The most distinctive feature of this site was an acidic one: an aspartate in a helix of the target, met by the antibody from several directions at once. Around it lay a mixed surface with a positively charged arginine, a few greasy side chains and several polar loop residues. The target was an iron-sulfur cluster assembly accessory protein from a Gammaproteobacteria bacterium, and the binder was an antibody Fv, with a heavy chain (HC) and a light chain (LC). Every structure and every verdict below came from computation; nothing was measured in a laboratory.

Target sequence: MLTITADAAAFIRQSAEQGNAQGLSLRVAAQRKESGEIEYAIGFDEATDDDIEFKTADVKVIVSPVYADLLQNCVMDYAEITPGERRIIFMNPNDPAYVPPTNVSGDVPQK

Starting design, HC then LC: VH: EVQLVESGGGLVQPGGSLRLSCAASGYTLTNAIIHWVRQAPGKGLEWVARVDNSTGATSYNQKFKGRFTLSVDNSKNTAYLQMNSLRAEDTAVYYCARYGLGWWGQGTLVTVSS VL: DIQMTQSPSSLSASVGDRVTITCRSSQSLEPVKGIHLLHWYQQKPGKAPKLLIYTASNLLSGVPSRFSGSGSGTDFTLTISSLQPEDFATYFCSQDFNFPFTFGQGTKVEIK

This is the structural model for those sequences.
């Protein structure tokens, strides 16, 4: 299942307030491109009967059963990628564009 | 609504082979990651393997890699677990699961006995 | 392989009791600060496991609010605040941090 860091959750809650979307859920969408890489989209939306609904870091999240497996063990973070620029990033083991910090055994490296 | 139904279990002799099926309904397996998990009678859960149908990539629990093979037939919306060289210790209920082990079938029993 | 050790192996309780089950992993399950790849399942006899809690503390939709999860690092807890008749079952923790994915040995919760 997709999880959200505290930093991402804070950004999402702030964005919902600024956009008058506090009553809506965060929709996270994913599509695997022909390259094998995953394309992501996020937005605020109403849940439908078909959506998988869950709550992470006190944020209501909805995903479609069509692509939910593409987001397995994916972590959505809000991080500074260049000086002065923060954005939503997806740390997704199912995405070949993602290179996790790791040793050769697959263990999480110590920092 | 997503449903997963396992089938193909039964009695088989040691050294035999068996193919389990996991038929999906409600949504296609196009972007699915299908897991197999087993449970020996009265015992805990043991992850067997997974297949990522969007890439064809497979991951096996090392203890089964040489004997078990996964595949998916998109035209039948069905995942398969091929089990070879079966042993008494392989006796278990076999479940298929989706959505990070969040959605499980009802299981199919495999009994390996003389 | 990451070992998952549950305690207790079984317990007896009455309806209305507060129940606490612990799970310890042989290594940290934290790929990112604040995220723990530890999940809790309920299994009733003759049925498949049912996911209750993912990533230590996040309740799946439709799971009663009397269930809660907490913990960090290697030590995790499942709590049932007021045990109901339908809660008598076996509970498992699991990790999907590293292959192979592994489960705790289970905790059987029985009616007193």

Residues were numbered sequentially along each chain shown, not by an antibody scheme. The distinctive aspartate was target Asp69. In the starting model, HC Ile33 and HC Tyr99 each made a backbone hydrogen bond to it, and HC Arg98 formed a salt bridge with it. Nearby, HC Asp52 paired with target Arg32, and HC Ser54 and Thr55 also contacted that arginine. HC Tyr99 lay against target Ile52, Pro65 and Ala68. The LC covered another patch: Ile35 touched target Thr3 and Val75, Tyr54 touched Met1, Thr3 and Phe54, and Asp96 hydrogen-bonded to Asn73.

Each variant was compared with the template, meaning the best design so far. Readers can pause once the mutations are named and guess the outcome.

**Trial 1: HC I33P**

The mutation I33P replaced an isoleucine in CDR-H1 of the HC. The predicted effect was strongly negative, so the starting design remained the template. Ile33 had rested against target Asp69 and made a backbone hydrogen bond to it. With proline, the model gave no reliable placement, so no new contacts could be read. Proline's ring restricts its own backbone, which probably suited this position poorly.

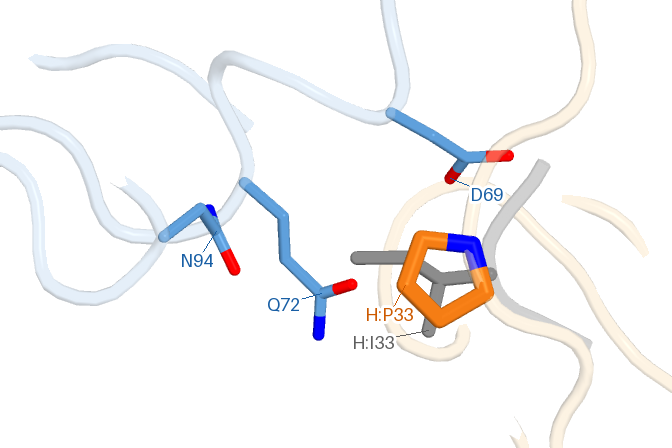
HC I33P near target Asp69, Gln72 and Asn94, with the old side chain in gray, the new one in orange and the target's residues in blue; the variant is laid onto the earlier design's pose. These views use one predicted model apiece and draw its polar contacts as dashes; the text counts only contacts that most of the models share.

**Trial 2: HC A32S + LC D96Q**

This variant joined A32S in CDR-H1 of the HC to D96Q in CDR-L3 of the LC. It was a poorer predicted binder, and the template was unchanged. HC Ala32 had made only slight contact with target Asp69, whereas LC Asp96 had hydrogen-bonded to target Asn73 through both its backbone and its side chain. The variant's placement was too uncertain to show what replaced these contacts. Glutamine is polar but uncharged, so the lost negative charge may have mattered, though the pairing left the two mutations' effects unseparated.

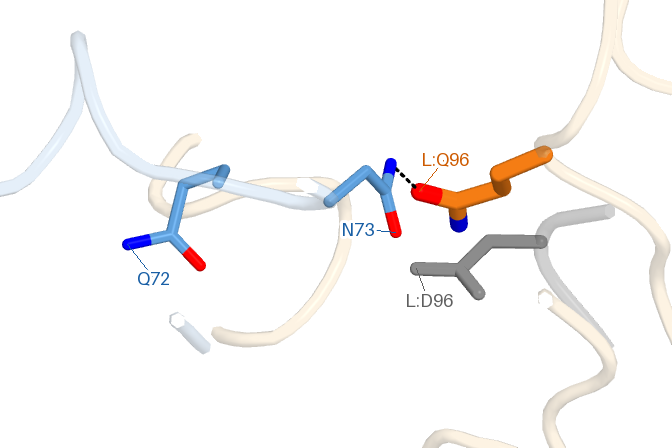
LC D96Q, shown with target Gln72 and Asn73.

**Trial 3: HC R98H + LC I35L**

Here R98H in CDR-H3 of the HC was combined with I35L in CDR-L1 of the LC. The calculation strongly disfavored the variant, and the template stayed in place. HC Arg98 had formed a salt bridge with target Asp69, and LC Ile35 had sat against target Thr3 and Val75. No dependable pose emerged for the pair. Histidine is a smaller and less reliably charged partner for an aspartate, a plausible weakness, but the blame could not be divided between the two mutations.

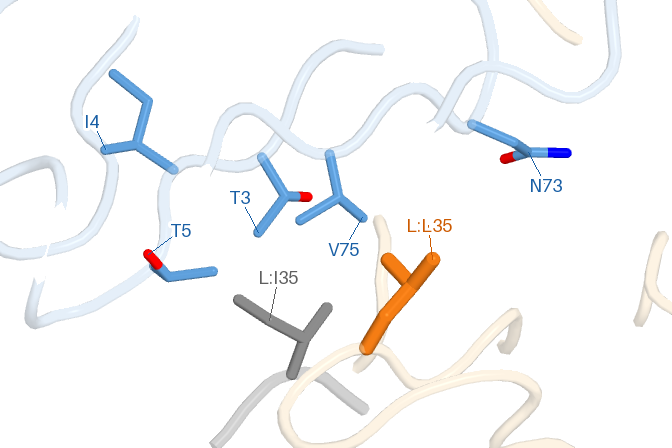
LC I35L, shown with target Thr3, Ile4, Thr5, Asn73 and Val75.

**Trial 4: LC I35F**

The single mutation I35F put a phenylalanine at the same CDR-L1 position of the LC. It was predicted to destabilize the complex, and by a wide margin; the template did not change. Ile35 had filled a small contact with target Thr3 and Val75. The phenylalanine variant could not be placed with confidence. Both side chains are hydrophobic, so the larger size of phenylalanine was the likelier problem.

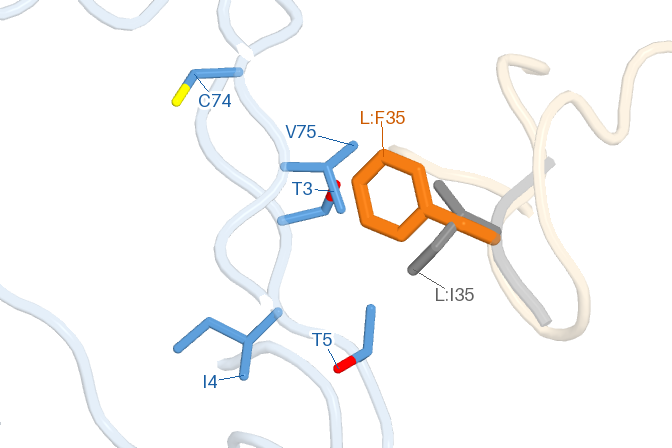
LC I35F near target Thr3, Ile4, Thr5, Cys74 and Val75, laid onto the earlier design's pose.

**Trial 5: LC N58D**

The mutation N58D changed a polar residue in CDR-L2 of the LC into an acidic one. This variant came out ahead in the prediction and became the new template. Asn58 had only rested against target Thr56; Asp58 kept that contact and added a hydrogen bond to the same threonine. The extra polar contact may have helped. The HC contacts also shifted: Arg98 gained a hydrogen bond to the backbone of target Pro65 while Tyr99 lost one, and Gly100 gained a backbone hydrogen bond to Gln72.

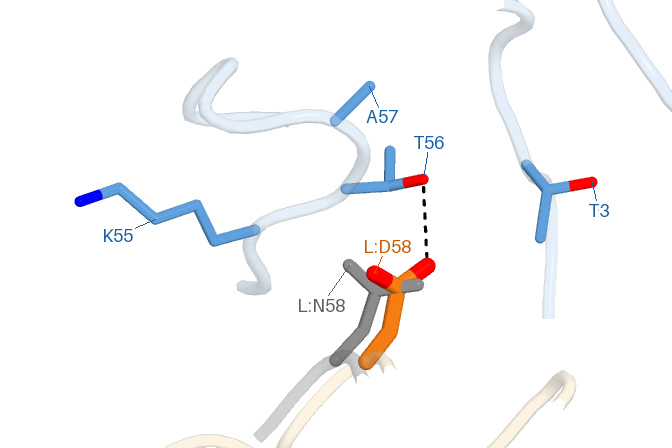
LC N58D, shown with target Thr3, Lys55, Thr56 and Ala57.

**Trial 6: LC D58V**

At the same CDR-L2 position of the LC, D58V exchanged the new aspartate for valine. The predicted effect was strongly negative, so Asp58 was kept. In the template, Asp58 had both touched and hydrogen-bonded to target Thr56. The valine variant had no trustworthy pose. Valine's side chain is nonpolar and cannot form that hydrogen bond, which offered a reasonable, if partial, explanation.

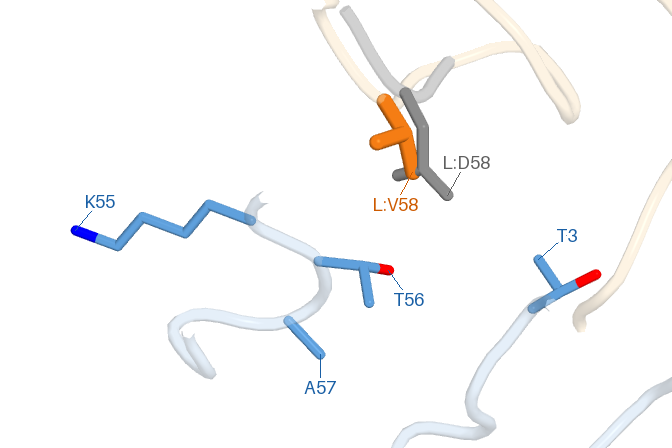
LC D58V, shown with target Thr3, Lys55, Thr56 and Ala57.

**Trial 7: HC I33F + LC L29V**

This variant paired I33F in CDR-H1 of the HC with L29V in CDR-L1 of the LC. It was a far better predicted binder, and both mutations entered the template. Phe33 kept the backbone hydrogen bond to target Asp69 and spread its contacts from Asp69 to Leu70, Gln72 and Asn94. LC residue 29 had no steady target contact before or after. HC Trp103 also settled against target Ile52 and Pro65. The larger aromatic side chain probably helped by covering more surface, although this trial alone could not exclude a contribution from L29V.

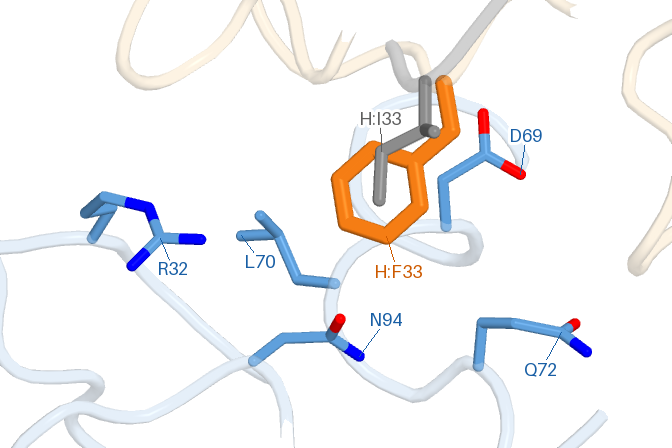
HC I33F, shown with target Arg32, Asp69, Leu70, Gln72 and Asn94.

**Trial 8: HC F33K**

The mutation F33K placed a lysine at the same CDR-H1 position of the HC. Despite the acidic residue nearby, the calculation strongly disfavored it, and the template kept Phe33. Phe33 had covered target Asp69, Leu70, Gln72 and Asn94, but the lysine variant gave no reliable pose. Lysine offers a positive charge in place of a broad aromatic face, and attraction to Asp69 apparently did not compensate.

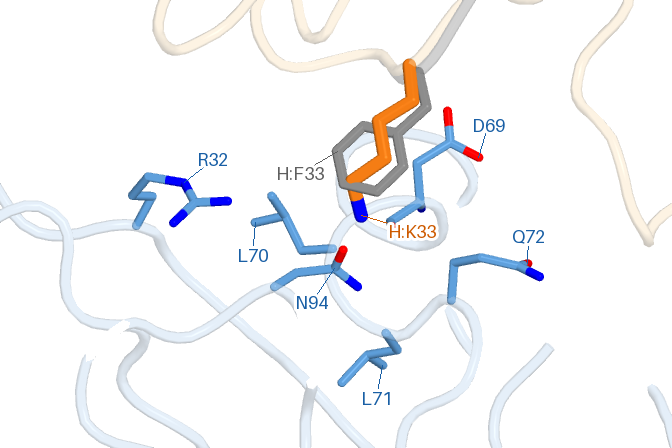
HC F33K near target Arg32, Asp69, Leu70, Leu71, Gln72 and Asn94, laid onto the earlier design's pose.

**Trial 9: HC R98N**

In CDR-H3 of the HC, R98N exchanged a charged residue for a shorter, neutral one. The variant came out behind in the prediction, and Arg98 remained in the template. Arg98 had formed a salt bridge with target Asp69 and a hydrogen bond to the backbone of Pro65; Asn98 kept only a marginal contact with Asp69. HC Asn31 and Tyr99 gained contacts with Val66 and Met1, while HC Tyr27 lost its contacts with Asp50 and Val66. The missing positive charge was the likeliest reason for the decline.

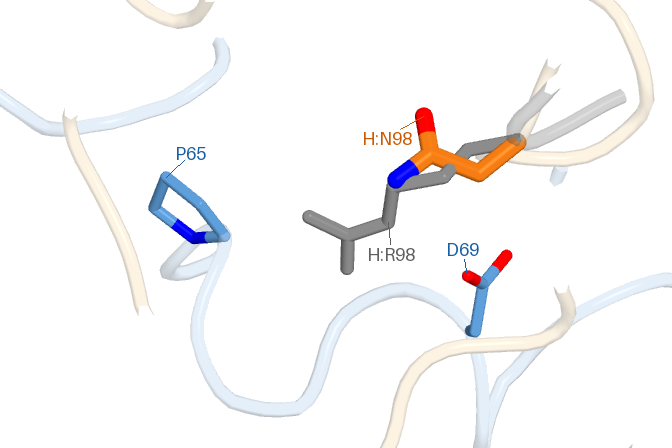
HC R98N, shown with target Pro65 and Asp69.

**Trial 10: LC F97R**

The mutation F97R swapped an aromatic residue in CDR-L3 of the LC for a positively charged one. It was favored by the calculation and joined the template. Phe97 had leaned on target Asp107, yet Arg97 had no steady target contact. Other contacts disappeared too: HC Tyr27 with Asp50, LC Val32 with Met91, and the hydrogen bond from LC Asp58 to Thr56. The contacts did not explain the gain.

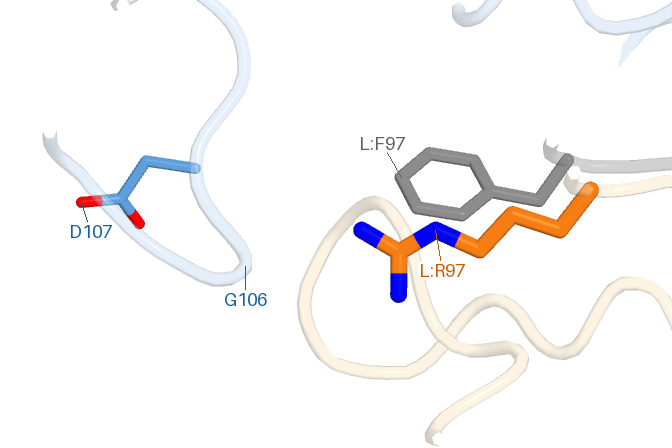
LC F97R, shown with target Gly106 and Asp107.

**Trial 11: HC F33I**

The mutation F33I restored the original isoleucine in CDR-H1 of the HC, within the newer template. It was predicted to destabilize the complex severely, so Phe33 stayed. Ile33 kept its backbone hydrogen bond and contact with target Asp69 but lost the reach to Leu70, Gln72 and Asn94. The whole pose moved, and contacts from LC Val32 and Asp58 returned without rescuing the prediction. The smaller side chain probably covered too little surface. This trial isolated position 33, strengthening the case that phenylalanine had contributed to the gain in Trial 7.

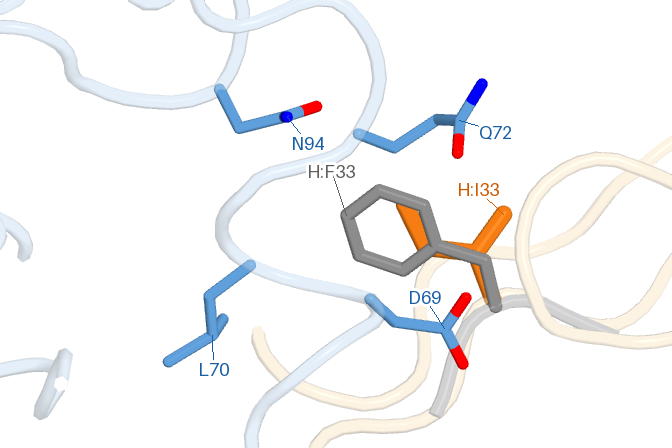
HC F33I, shown with target Asp69, Leu70, Gln72 and Asn94.

**Trial 12: HC A32Q**

Next door in CDR-H1 of the HC, A32Q replaced a small residue with a longer polar one. The variant was a far poorer predicted binder, and Ala32 was retained. Ala32 had only grazed target Asp69, while Gln32 made a hydrogen bond to the backbone of Val66. That new bond came with a shifted pose and the loss of contact between HC Phe33 and target Leu70. The bulk of glutamine may have disturbed its neighborhood.

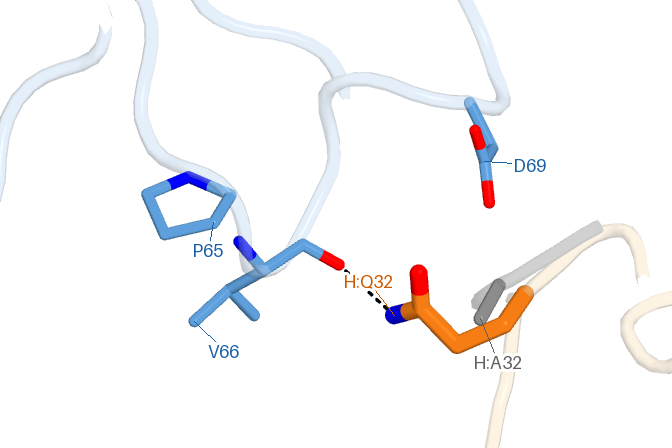
HC A32Q, shown with target Pro65, Val66 and Asp69.

**Trial 13: HC G102V**

The mutation G102V added a small hydrophobic side chain in CDR-H3 of the HC. The predicted effect was positive, and Val102 was carried forward. Gly102 had no steady target contact, and Val102 made only a faint one with target Met1. Elsewhere, HC Asn31 gained a hydrogen bond to the backbone of Val66, and HC Tyr99 came to rest against Met1. Valine's hydrophobic character suited the methionine nearby, but so slight a contact could explain the gain only tentatively.

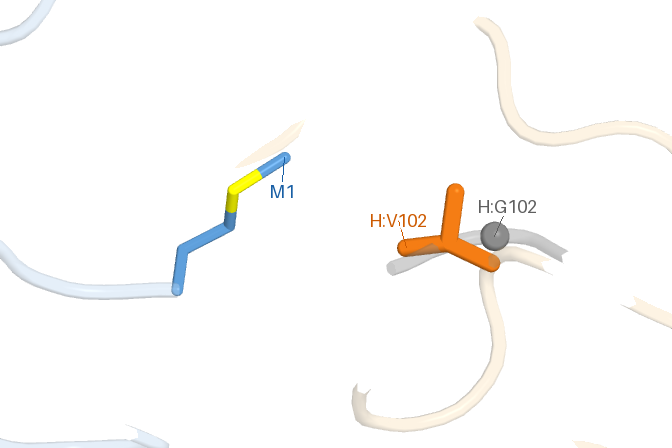
HC G102V, shown with target Met1.

**Trial 14: HC G100L**

Also in CDR-H3 of the HC, G100L replaced glycine with a much larger residue. The calculation disfavored it strongly, leaving the template as it was. Gly100 had made a backbone hydrogen bond to target Gln72; Leu100 lost that bond and retained only a marginal contact. New contacts from HC Val2 to Pro65 and from HC Tyr27 to Asp50 did not offset the change. The added bulk was probably unwelcome here.

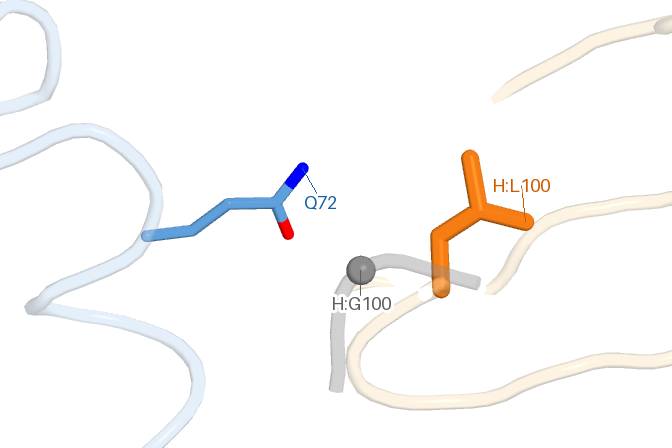
HC G100L, shown with target Gln72.

**Trial 15: LC D96H**

The mutation D96H returned to CDR-L3 of the LC and replaced its aspartate with histidine. It was predicted to destabilize the complex markedly, and Asp96 stayed. In this template, Asp96 held target Asn73 through a backbone hydrogen bond. No dependable placement was found for the histidine variant. Histidine is bulkier and lacks aspartate's negative charge, and either difference may have mattered.

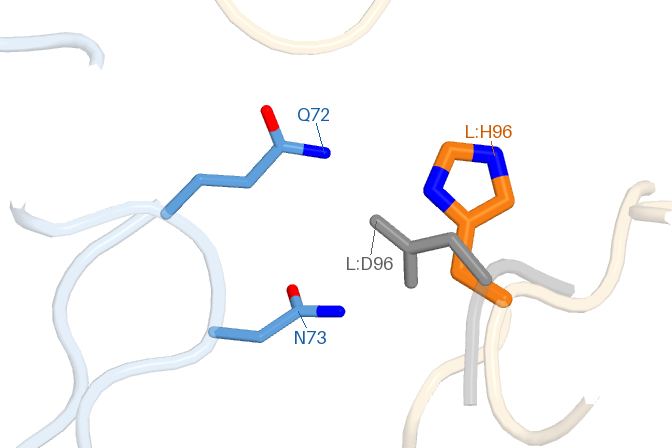
LC D96H near target Gln72 and Asn73, laid onto the earlier design's pose.

**Trial 16: LC D96N**

At the same LC position, D96N made a subtler change, keeping a similar size but removing the charge. The variant nevertheless came out far behind in the prediction, and the template was unchanged. Asn96 preserved the backbone hydrogen bond to target Asn73 and even added one from its side chain. Meanwhile, HC Asn31 lost its hydrogen bond to the backbone of Val66. Loss of negative charge was a possible cause, but the contacts at position 96 did not account for so large a decline.

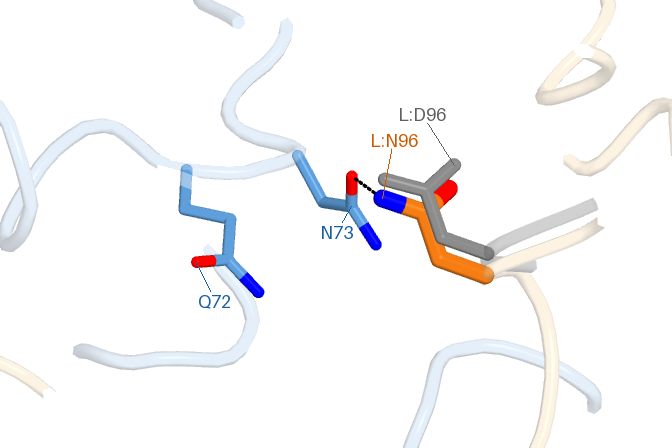
LC D96N, shown with target Gln72 and Asn73.

**Trial 17: HC Y27K + HC F33Y**

This variant combined two CDR-H1 mutations in the HC, Y27K and F33Y. It was a far poorer predicted binder, and neither mutation was adopted. Tyr27 had rested against target Pro65 and Val66, while Lys27 had no steady contact. Tyr33 kept the backbone hydrogen bond to Asp69 and gained hydrogen bonds to Arg32 and Asn94, but lost contact with Leu70 and Gln72. Exchanging an aromatic residue for a charged one beside Pro65 and Val66 may have hurt, yet the separate effects remained unknown.

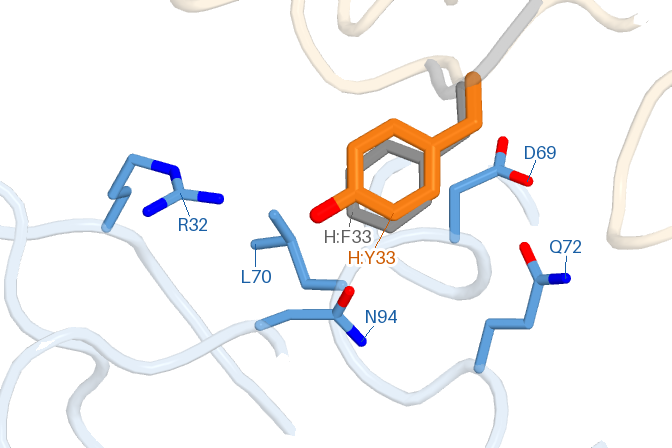
HC F33Y, shown with target Arg32, Asp69, Leu70, Gln72 and Asn94.

**The final design**

The best design overall was the template from Trial 13. It carried I33F and G102V in the HC, and L29V, N58D and F97R in the LC. It was a far better predicted binder than the starting design, with a confidently modelled interface.

Final design, HC then LC: VH: EVQLVESGGGLVQPGGSLRLSCAASGYTLTNAFIHWVRQAPGKGLEWVARVDNSTGATSYNQKFKGRFTLSVDNSKNTAYLQMNSLRAEDTAVYYCARYGLVWWGQGTLVTVSS VL: DIQMTQSPSSLSASVGDRVTITCRSSQSVEPVKGIHLLHWYQQKPGKAPKLLIYTASDLLSGVPSRFSGSGSGTDFTLTISSLQPEDFATYFCSQDRNFPFTFGQGTKVEIK

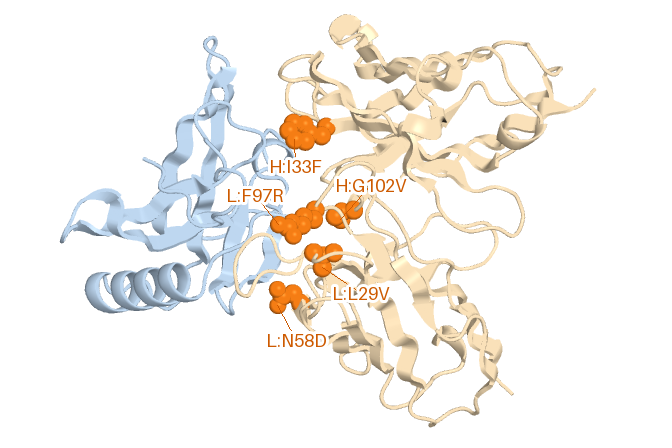
The whole final complex, with the target in pale blue, the binder in pale orange and the side chains that differ from the start as orange spheres.

**What this target wants from a binder**

The predictions favored a large, nonpolar aromatic residue at HC position 33, beside target Asp69, Leu70, Gln72 and Asn94. Phenylalanine did best; isoleucine, lysine and proline fell far behind. Tyrosine was tried only alongside Y27K, so its own effect stayed open.

Around Asp69, a positive charge at HC position 98 was favored: asparagine alone did worse, and histidine failed in a paired variant. Small residues were favored at HC positions 32 and 100, where glutamine and leucine respectively were strongly disfavored. Serine at 32 was never tested alone. Valine at HC position 102 was favored, although its direct contact was slight. HC Tyr27 appeared useful against Pro65 and Val66, but that too rested on a paired variant.

On the LC, the predictions favored isoleucine at position 35 over the bulkier phenylalanine, while leucine was tested only in a pair. Aspartate was favored at position 96: asparagine and histidine were both far behind, and glutamine did worse alongside A32S. Aspartate also led at position 58, ahead of asparagine and valine, although its contact with Thr56 was absent from the final model. Arginine at 97 was favored for reasons the contacts did not reveal, and L29V was never isolated.

HC Asp52 and Ser54, which engaged target Arg32, and HC Tyr99, which spanned Met1, Ile52 and Ala68, were never mutated. Their modelled contacts made them sensible to keep, but their importance was not tested. The main things to avoid were losing broad contact at HC position 33, adding bulk at HC positions 32 and 100, and removing the charges at HC 98 and LC 96. New hydrogen bonds alone were no guarantee: A32Q and D96N each gained one and was still strongly disfavored.